Mutating an antibody Fv against Denitrovibrio acylphosphatase

The target is acylphosphatase from Denitrovibrio: MNRLHAVVYGRVQGVGYRAVVQKRAATLGVCGYVRNMPDGTVEIVAEGTEQVLIDLIDIANEGSGWCSVEKIDVAYSAAEGNLEDFSIAY

We start from this Fv, numbered sequentially along each chain: VH: QVQLQQSGPGLVKPSQTLSLTCGISGDSIKKFGHAWNWLRQSPSRGLEWLGRTFYIEQWRNDYAVSMKSRITINPDTSRNQFSLQLNSVTPEDTAVYYCARFTMTYIGGKLIYSGVWGRGTLVTVSS VL: QSVLTQPPSASGTPGQRVTISCSGSSSNIGGFSVNWYQQVPGKPPKLLIYYNGKRASGVSDRFSGSKSGTSASLAISGLQSEDEADYYCEAYDSSLSAEVFGGGTKLTVL

Computed backbone of the complex, before any changes:
Amino acid sequence: MNRLHAVVYGRVQGVGYRAVVQKRAATLGVCGYVRNMPDGTVEIVAEGTEQVLIDLIDIANEGSGWCSVEKIDVAYSAAEGNLEDFSIAY
Amino acid sequence: QVQLQQSGPGLVKPSQTLSLTCGISGDSIKKFGHAWNWLRQSPSRGLEWLGRTFYIEQWRNDYAVSMKSRITINPDTSRNQFSLQLNSVTPEDTAVYYCARFTMTYIGGKLIYSGVWGRGTLVTVSS
Amino acid sequence: QSVLTQPPSASGTPGQRVTISCSGSSSNIGGFSVNWYQQVPGKPPKLLIYYNGKRASGVSDRFSGSKSGTSASLAISGLQSEDEADYYCEAYDSSLSAEVFGGGTKLTVL
Repeated sequence: MNRLHAVVYGRVQGVGYRAVVQKRAATLGVCGYVRNMPDGTVEIVAEGTEQVLIDLIDIANEGSGWCSVEKIDVAYSAAEGNLEDFSIAY
Repeated sequence: QVQLQQSGPGLVKPSQTLSLTCGISGDSIKKFGHAWNWLRQSPSRGLEWLGRTFYIEQWRNDYAVSMKSRITINPDTSRNQFSLQLNSVTPEDTAVYYCARFTMTYIGGKLIYSGVWGRGTLVTVSS
Repeated sequence: QSVLTQPPSASGTPGQRVTISCSGSSSNIGGFSVNWYQQVPGKPPKLLIYYNGKRASGVSDRFSGSKSGTSASLAISGLQSEDEADYYCEAYDSSLSAEVFGGGTKLTVL
């Protein structure tokens, strides 16, 4: 079990990006959250198996038709076990 | 352009603590996605990753399992630098020590890895 | 022991093609990109290849990299005396949550 921290750059706020990511991530059974950051980026924090987190990155990179993902900076750490079902955070 | 500048003594006596510092210019130590690493290299062991520190909501550390009992890596945000402390050294800890920034980024669905290295510091552990 | 396995040495004569292998597992090379570093004596490692086969800035097109399954390979064509160096493979390992390196390959140009 690993913990993923991701920061998504691009046209990703105000375009339904978080809702698409949350809806698709819920089918993976991953714990964590997605939220807007003050600098215009979107943060994703998640815990899961290696493959589940790879699948989550694929979801985050695809976004939706109104989003434009330029890059996703990522960092991994040991799972902490303190995240709930994947949700939108504020 | 990011540059890493290492400092610290080149000679340490056995059983003492090895202490090194890495200063950062052209980047911020708190920047997301930037992990601040210490590595070392010796003829007998090759290149070894020792550990890293990085900021995600809070400061986090990862240490190589073999080093966990002896190593501390500390960030210093006010000086934009990070340090290595390795306790209870023996002559087997003689090596060139490097600090490095590693980043991982997905672009177009492809993972890109990048590293910026300091020049290295030879530390000799001897009586 | 290195997490990634490389031959400890390799050699060739000028003009030849040499390959250096790097063997890993599904938690590193199988799921993540491979970088290659060149190190000449007295200097820090220098990024040579990233993302399996992309050359870093200023790196000759004589260097190429590839990955298949859980293994990677660095190829040097048209071998030159200045290619004599140590070469390291590297990848992220998700099971260790850490960067992992090969043991290095000392390339000798005969």

Every structure and outcome here is a computed prediction, not an assay measurement.

1. Our first mutant is VH I56S, and the predicted verdict is strongly beneficial. Isoleucine rests against target H5; serine keeps that contact and adds a hydrogen bond. VH F32 and F54 gain packing, and VH E57 no longer sits close to target E43. Separating those negative charges may matter as much as the new bond. This becomes the parent.

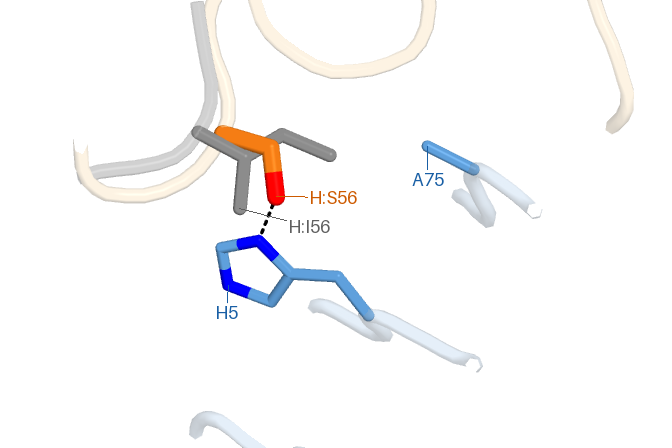
VH I56S near target H5 and A75, with the old side chain gray, the new one orange and target residues blue. Each close-up shows one of several predicted models, with close polar atoms joined by dashes; only those that persist from model to model count as bonds in the text.

2. As far as predicted binding goes, VH Q58Y/VL Y92W is beneficial. Neither old residue holds a steady contact. Now VH Y58 hydrogen-bonds to target E80, and VL W92 lies against target Y76. The larger side chains plausibly bridge gaps, though we cannot divide the credit. We keep both.

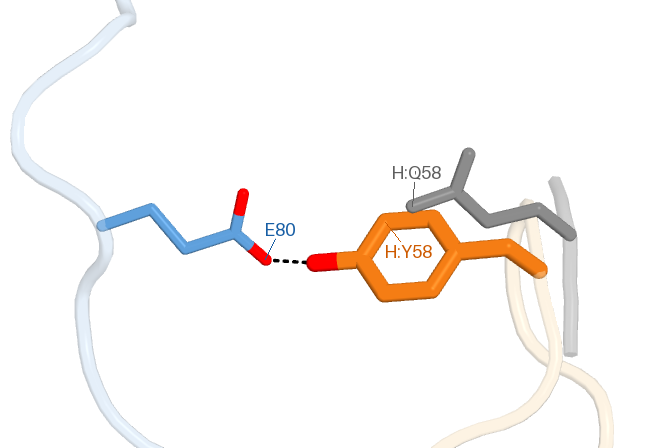
VH Q58Y with target E80.

3. The modeled complex suggests that VH F54L/Y106W loosens binding relative to the parent. Tryptophan preserves the tyrosine's contacts and reaches target N61, but leucine only grazes target A75, where phenylalanine packed. VH E57 is also back near target E43. Lost packing and renewed repulsion may outweigh the gains, and the parent stays.

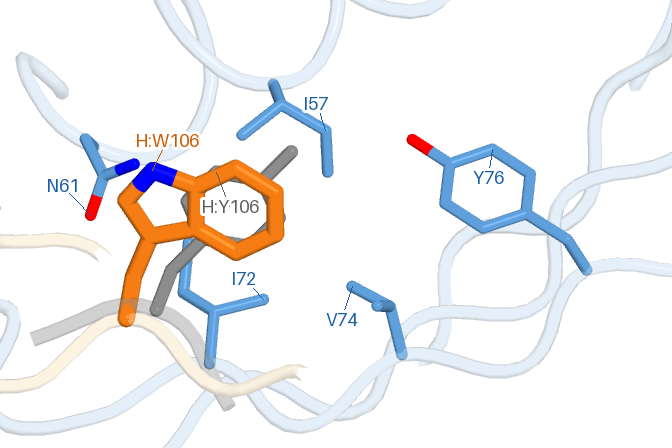
VH Y106W among target I57, N61, I72, V74 and Y76.

4. The computed outcome of VH R60K/G108R is a gain in binding. Lysine retains the salt bridge to target E80 and the hydrogen bond to target S77. Where glycine only brushed target N61, VH R108 packs against target E70 and pairs with its backbone. That extra strand pairing may explain the gain, although neither mutation is tested alone. Both carry forward.

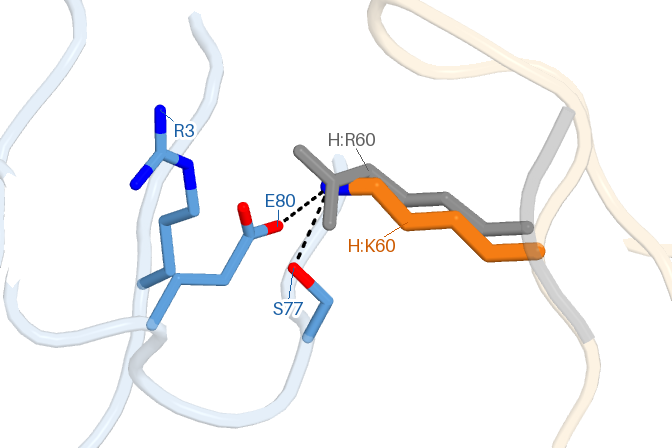
VH R60K with target R3, S77 and E80.

5. With VH K60N/Y106I, predicted affinity probably sinks far below the parent's. No reliable pose emerges, so we reason from the parent. Neutral asparagine cannot form the salt bridge to target E80, and isoleucine may not span target I57, N61 and V74 as the tyrosine ring does. We keep neither.

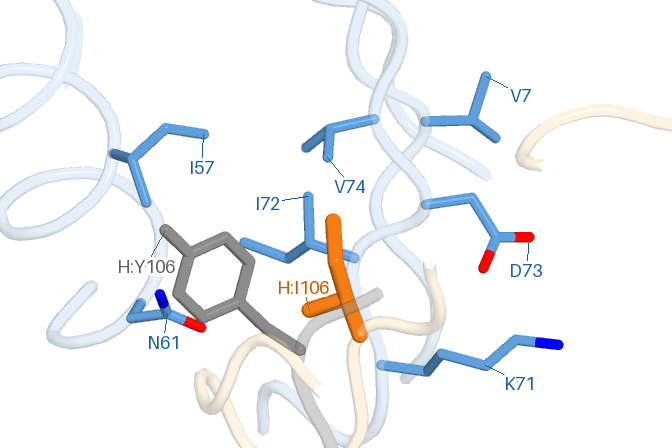
VH Y106I, laid onto the parent's pose, near target I57, N61, I72 and V74.

6. Next comes VH S56N/M104S; the computed verdict is strongly detrimental. In the parent, VH S56 hydrogen-bonds to target H5, and VH M104 covers target V74 and Y76. A small serine could give up the methionine's nonpolar contact, but the mutant's placement is too uncertain to tell. The parent stands.

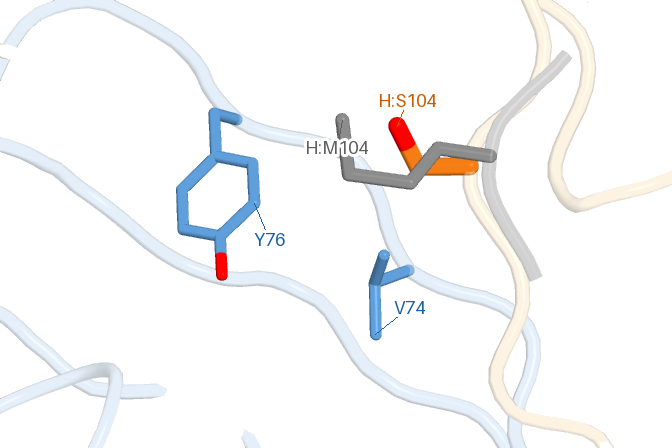
VH M104S beside target V74 and Y76.

7. For predicted binding, VH F32W/G33R/Y106H/G109N is highly detrimental. The parent's VH F32 spans two target strands, at H5 to V7 and D73 to A75, while VH Y106 reaches the target helix. Changing both rings and enlarging two glycines may spoil that fit, but we have no dependable pose to check. We discard the set.

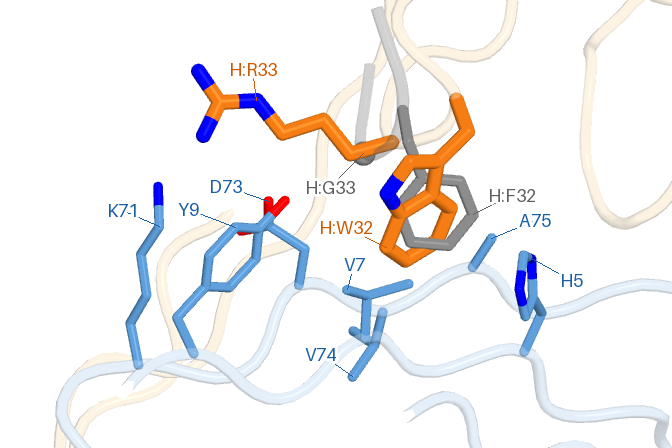
VH F32W/G33R with target H5, V7, Y9, K71, D73, V74 and A75.

8. Modeling suggests that VH S56N/E57G/T105V/Y106L greatly loosens binding. The mutant's geometry is unresolved. Chemically, glycine forfeits the salt bridge to target R3, and valine lacks the threonine hydroxyl, at a position that hydrogen-bonds to target D73 and the I72 backbone. Either loss could contribute, as could the other mutations. The parent remains.

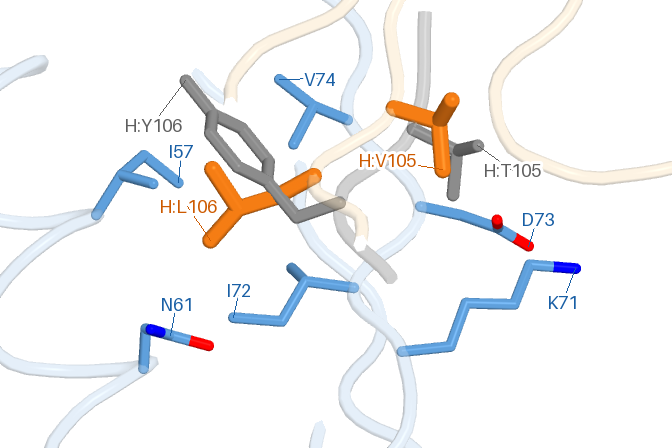
VH T105V/Y106L near target I57, N61 and K71 through V74.

9. The expected outcome of VH R52K/F54G/Y58F/Y106I is a large loss of binding. In the parent, VH R52 bonds to the backbone of target Y76, VH F54 leans on target S77, and VH Y58 bonds to target E80. These mutations put all three contacts at risk and remove the VH Y106 ring. Without a trustworthy pose we cannot assign blame, and none carries forward.

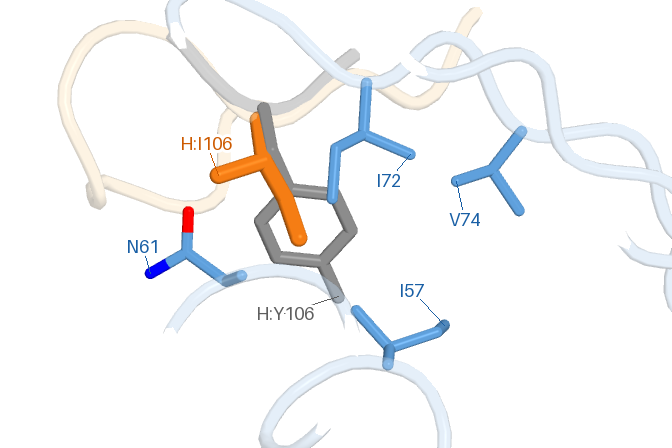
VH Y106I with target I57, N61, I72 and V74.

10. The modeled affinity of VH R52Y/G109H probably falls far below the parent's. Histidine gains packing on target D58, N61 and E62, where glycine hardly made contact. Tyrosine, however, loses arginine's bond to the target Y76 backbone, and hydrogen bonds from VH K60 to target S77 and VH T105 to target I72 disappear. The added packing apparently cannot compensate, so we keep the parent.

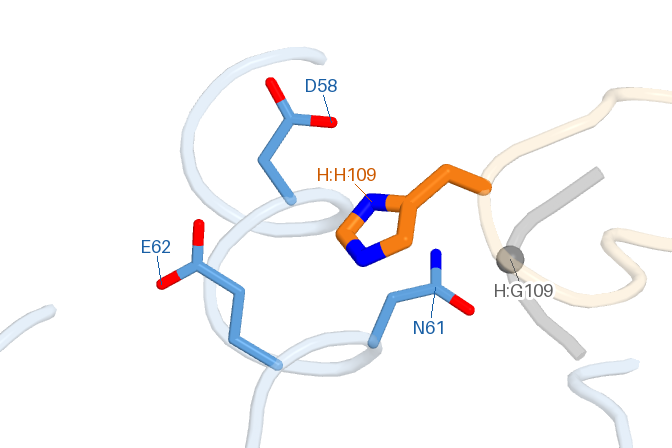
VH G109H beside target D58, N61 and E62.

11. For VH F54L/S56N/Y58F with VL G31A, the predicted verdict is strongly detrimental. Asparagine still bonds to target H5, and alanine, like glycine, only skims target E50. But leucine lets go of target S77, and phenylalanine, lacking a hydroxyl, loses target E80. The pose shifts, costing VH F32 some packing and VH E57 its salt bridge. These losses plausibly add up, and the parent stays.

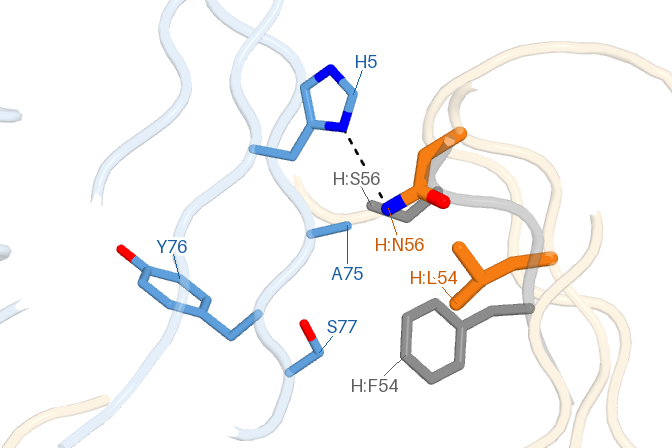
VH F54L/S56N near target H5, A75, Y76 and S77.

12. As far as computed binding goes, VH E57W/M104D is very detrimental. The parent's glutamate pairs with target R3, though it also lies near target E80. Tryptophan may be too bulky there, and aspartate would put a charge where methionine meets target V74 and Y76. No convincing pose supports either guess. We drop both mutations.

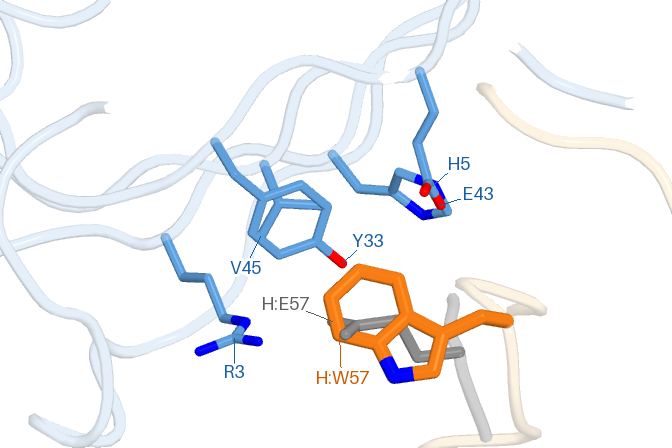
VH E57W with target R3, H5, Y33, E43 and V45.

13. The modeled complex suggests that VH S56I/E57F/M104N with VL E99W tightens binding. VH F57 trades the salt bridge for packing on target V7, M37 and E43. VH N104 loses target Y76 but pairs with the V74 backbone, and VL W99 reaches target M1, where glutamate had no steady contact. The restored VH I56 touches target H5 without a hydrogen bond, hinting that serine's earlier advantage involved the neighboring glutamate, now gone. No mutation is isolated here; together they make the new parent.

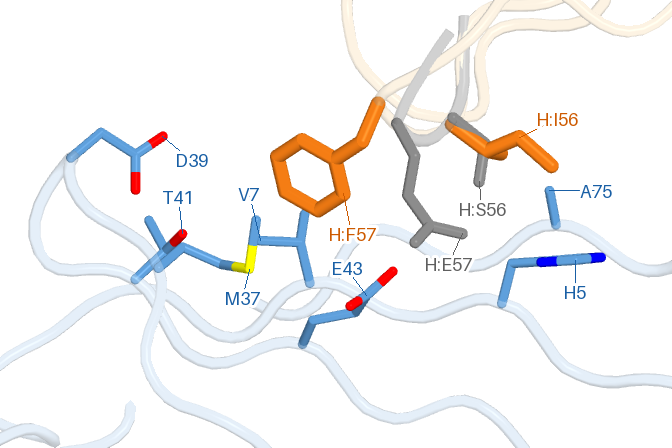
VH S56I/E57F, with the old binder laid onto the new pose, near target H5, V7, M37 and E43.

14. The predicted outcome of VH N104I/T105N is no real change in binding. Isoleucine keeps the backbone bond to target V74 and adds packing on target Y76. VH N105 still touches target D73, but loses threonine's hydrogen bond to it and the contact with target K71. Gain and loss may cancel, and we retain the parent.

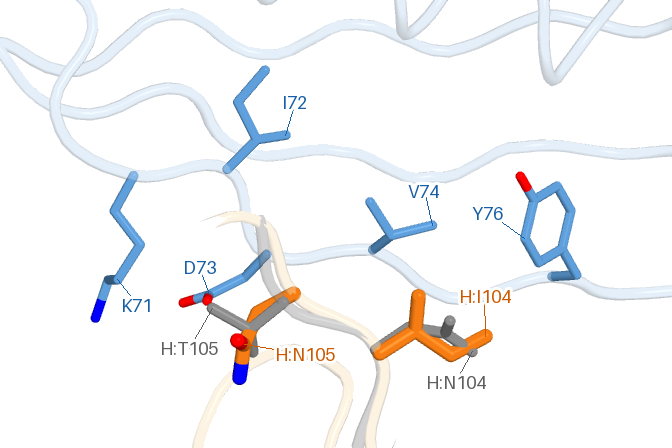
VH N104I/T105N with target K71 through V74 and Y76.

15. With VH F57V/G109L, expected affinity probably drops far below the parent's. Valine may be too short to cover target V7, M37 and E43 as phenylalanine does, and leucine may crowd a loop where glycine just brushes target N61. The mutant cannot be placed reliably, so both explanations remain inferences. The parent stands.

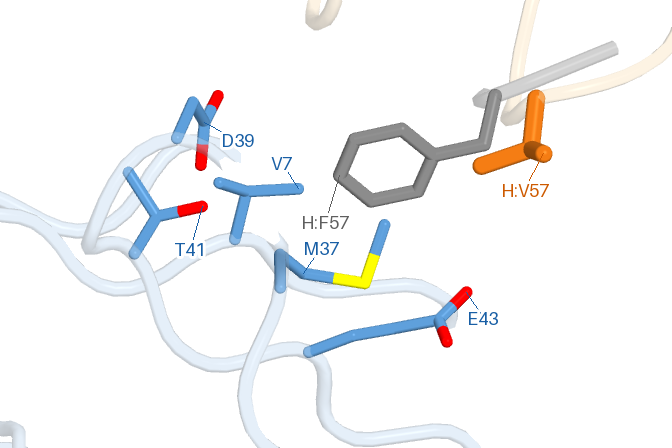
VH F57V near target V7, M37, D39, T41 and E43.

Our best design is mutant 13, predicted to bind far better than the start. It carries VH E57F/Q58Y/R60K/M104N/G108R and VL Y92W/E99W: VH: QVQLQQSGPGLVKPSQTLSLTCGISGDSIKKFGHAWNWLRQSPSRGLEWLGRTFYIFYWKNDYAVSMKSRITINPDTSRNQFSLQLNSVTPEDTAVYYCARFTNTYIRGKLIYSGVWGRGTLVTVSS VL: QSVLTQPPSASGTPGQRVTISCSGSSSNIGGFSVNWYQQVPGKPPKLLIYYNGKRASGVSDRFSGSKSGTSASLAISGLQSEDEADYYCEAWDSSLSAWVFGGGTKLTVL

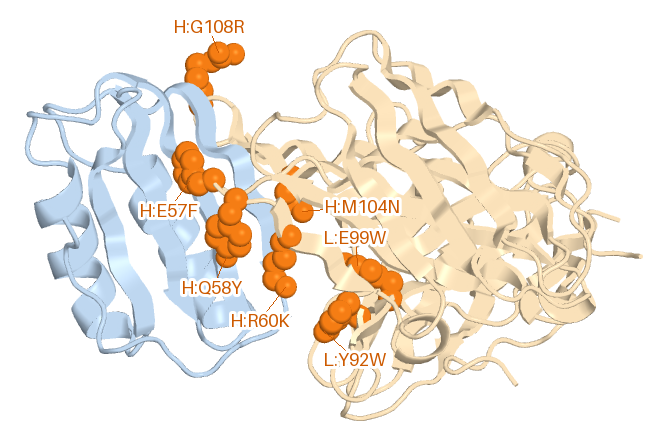
The final complex, with the target pale blue, the binder pale orange and side chains that differ from the start as orange spheres.

So what does this target want? The predictions favor backbone pairing along its strand, with VH N104, Y106 and R108 meeting target V74, I72 and E70. VH 104 accommodates methionine, asparagine or isoleucine in the backgrounds tried. Aromatic rings suit the surrounding surfaces: VH F32 across the strands, VH F54 on target A75, VH F57 on target V7 and M37, VH Y106 against the helix, and VL W92 and W99 on target M1. Hydrogen-bonding residues complete the interface, with VH R52 at the target Y76 backbone, VH T105 at target D73 and VL S33 at target E50.

The predictions disfavor a negative charge near target E43, smaller side chains at VH 54 or 106, and replacing VH R52 or G109. Most of those warnings come from combined mutations, so each individual cost remains uncertain.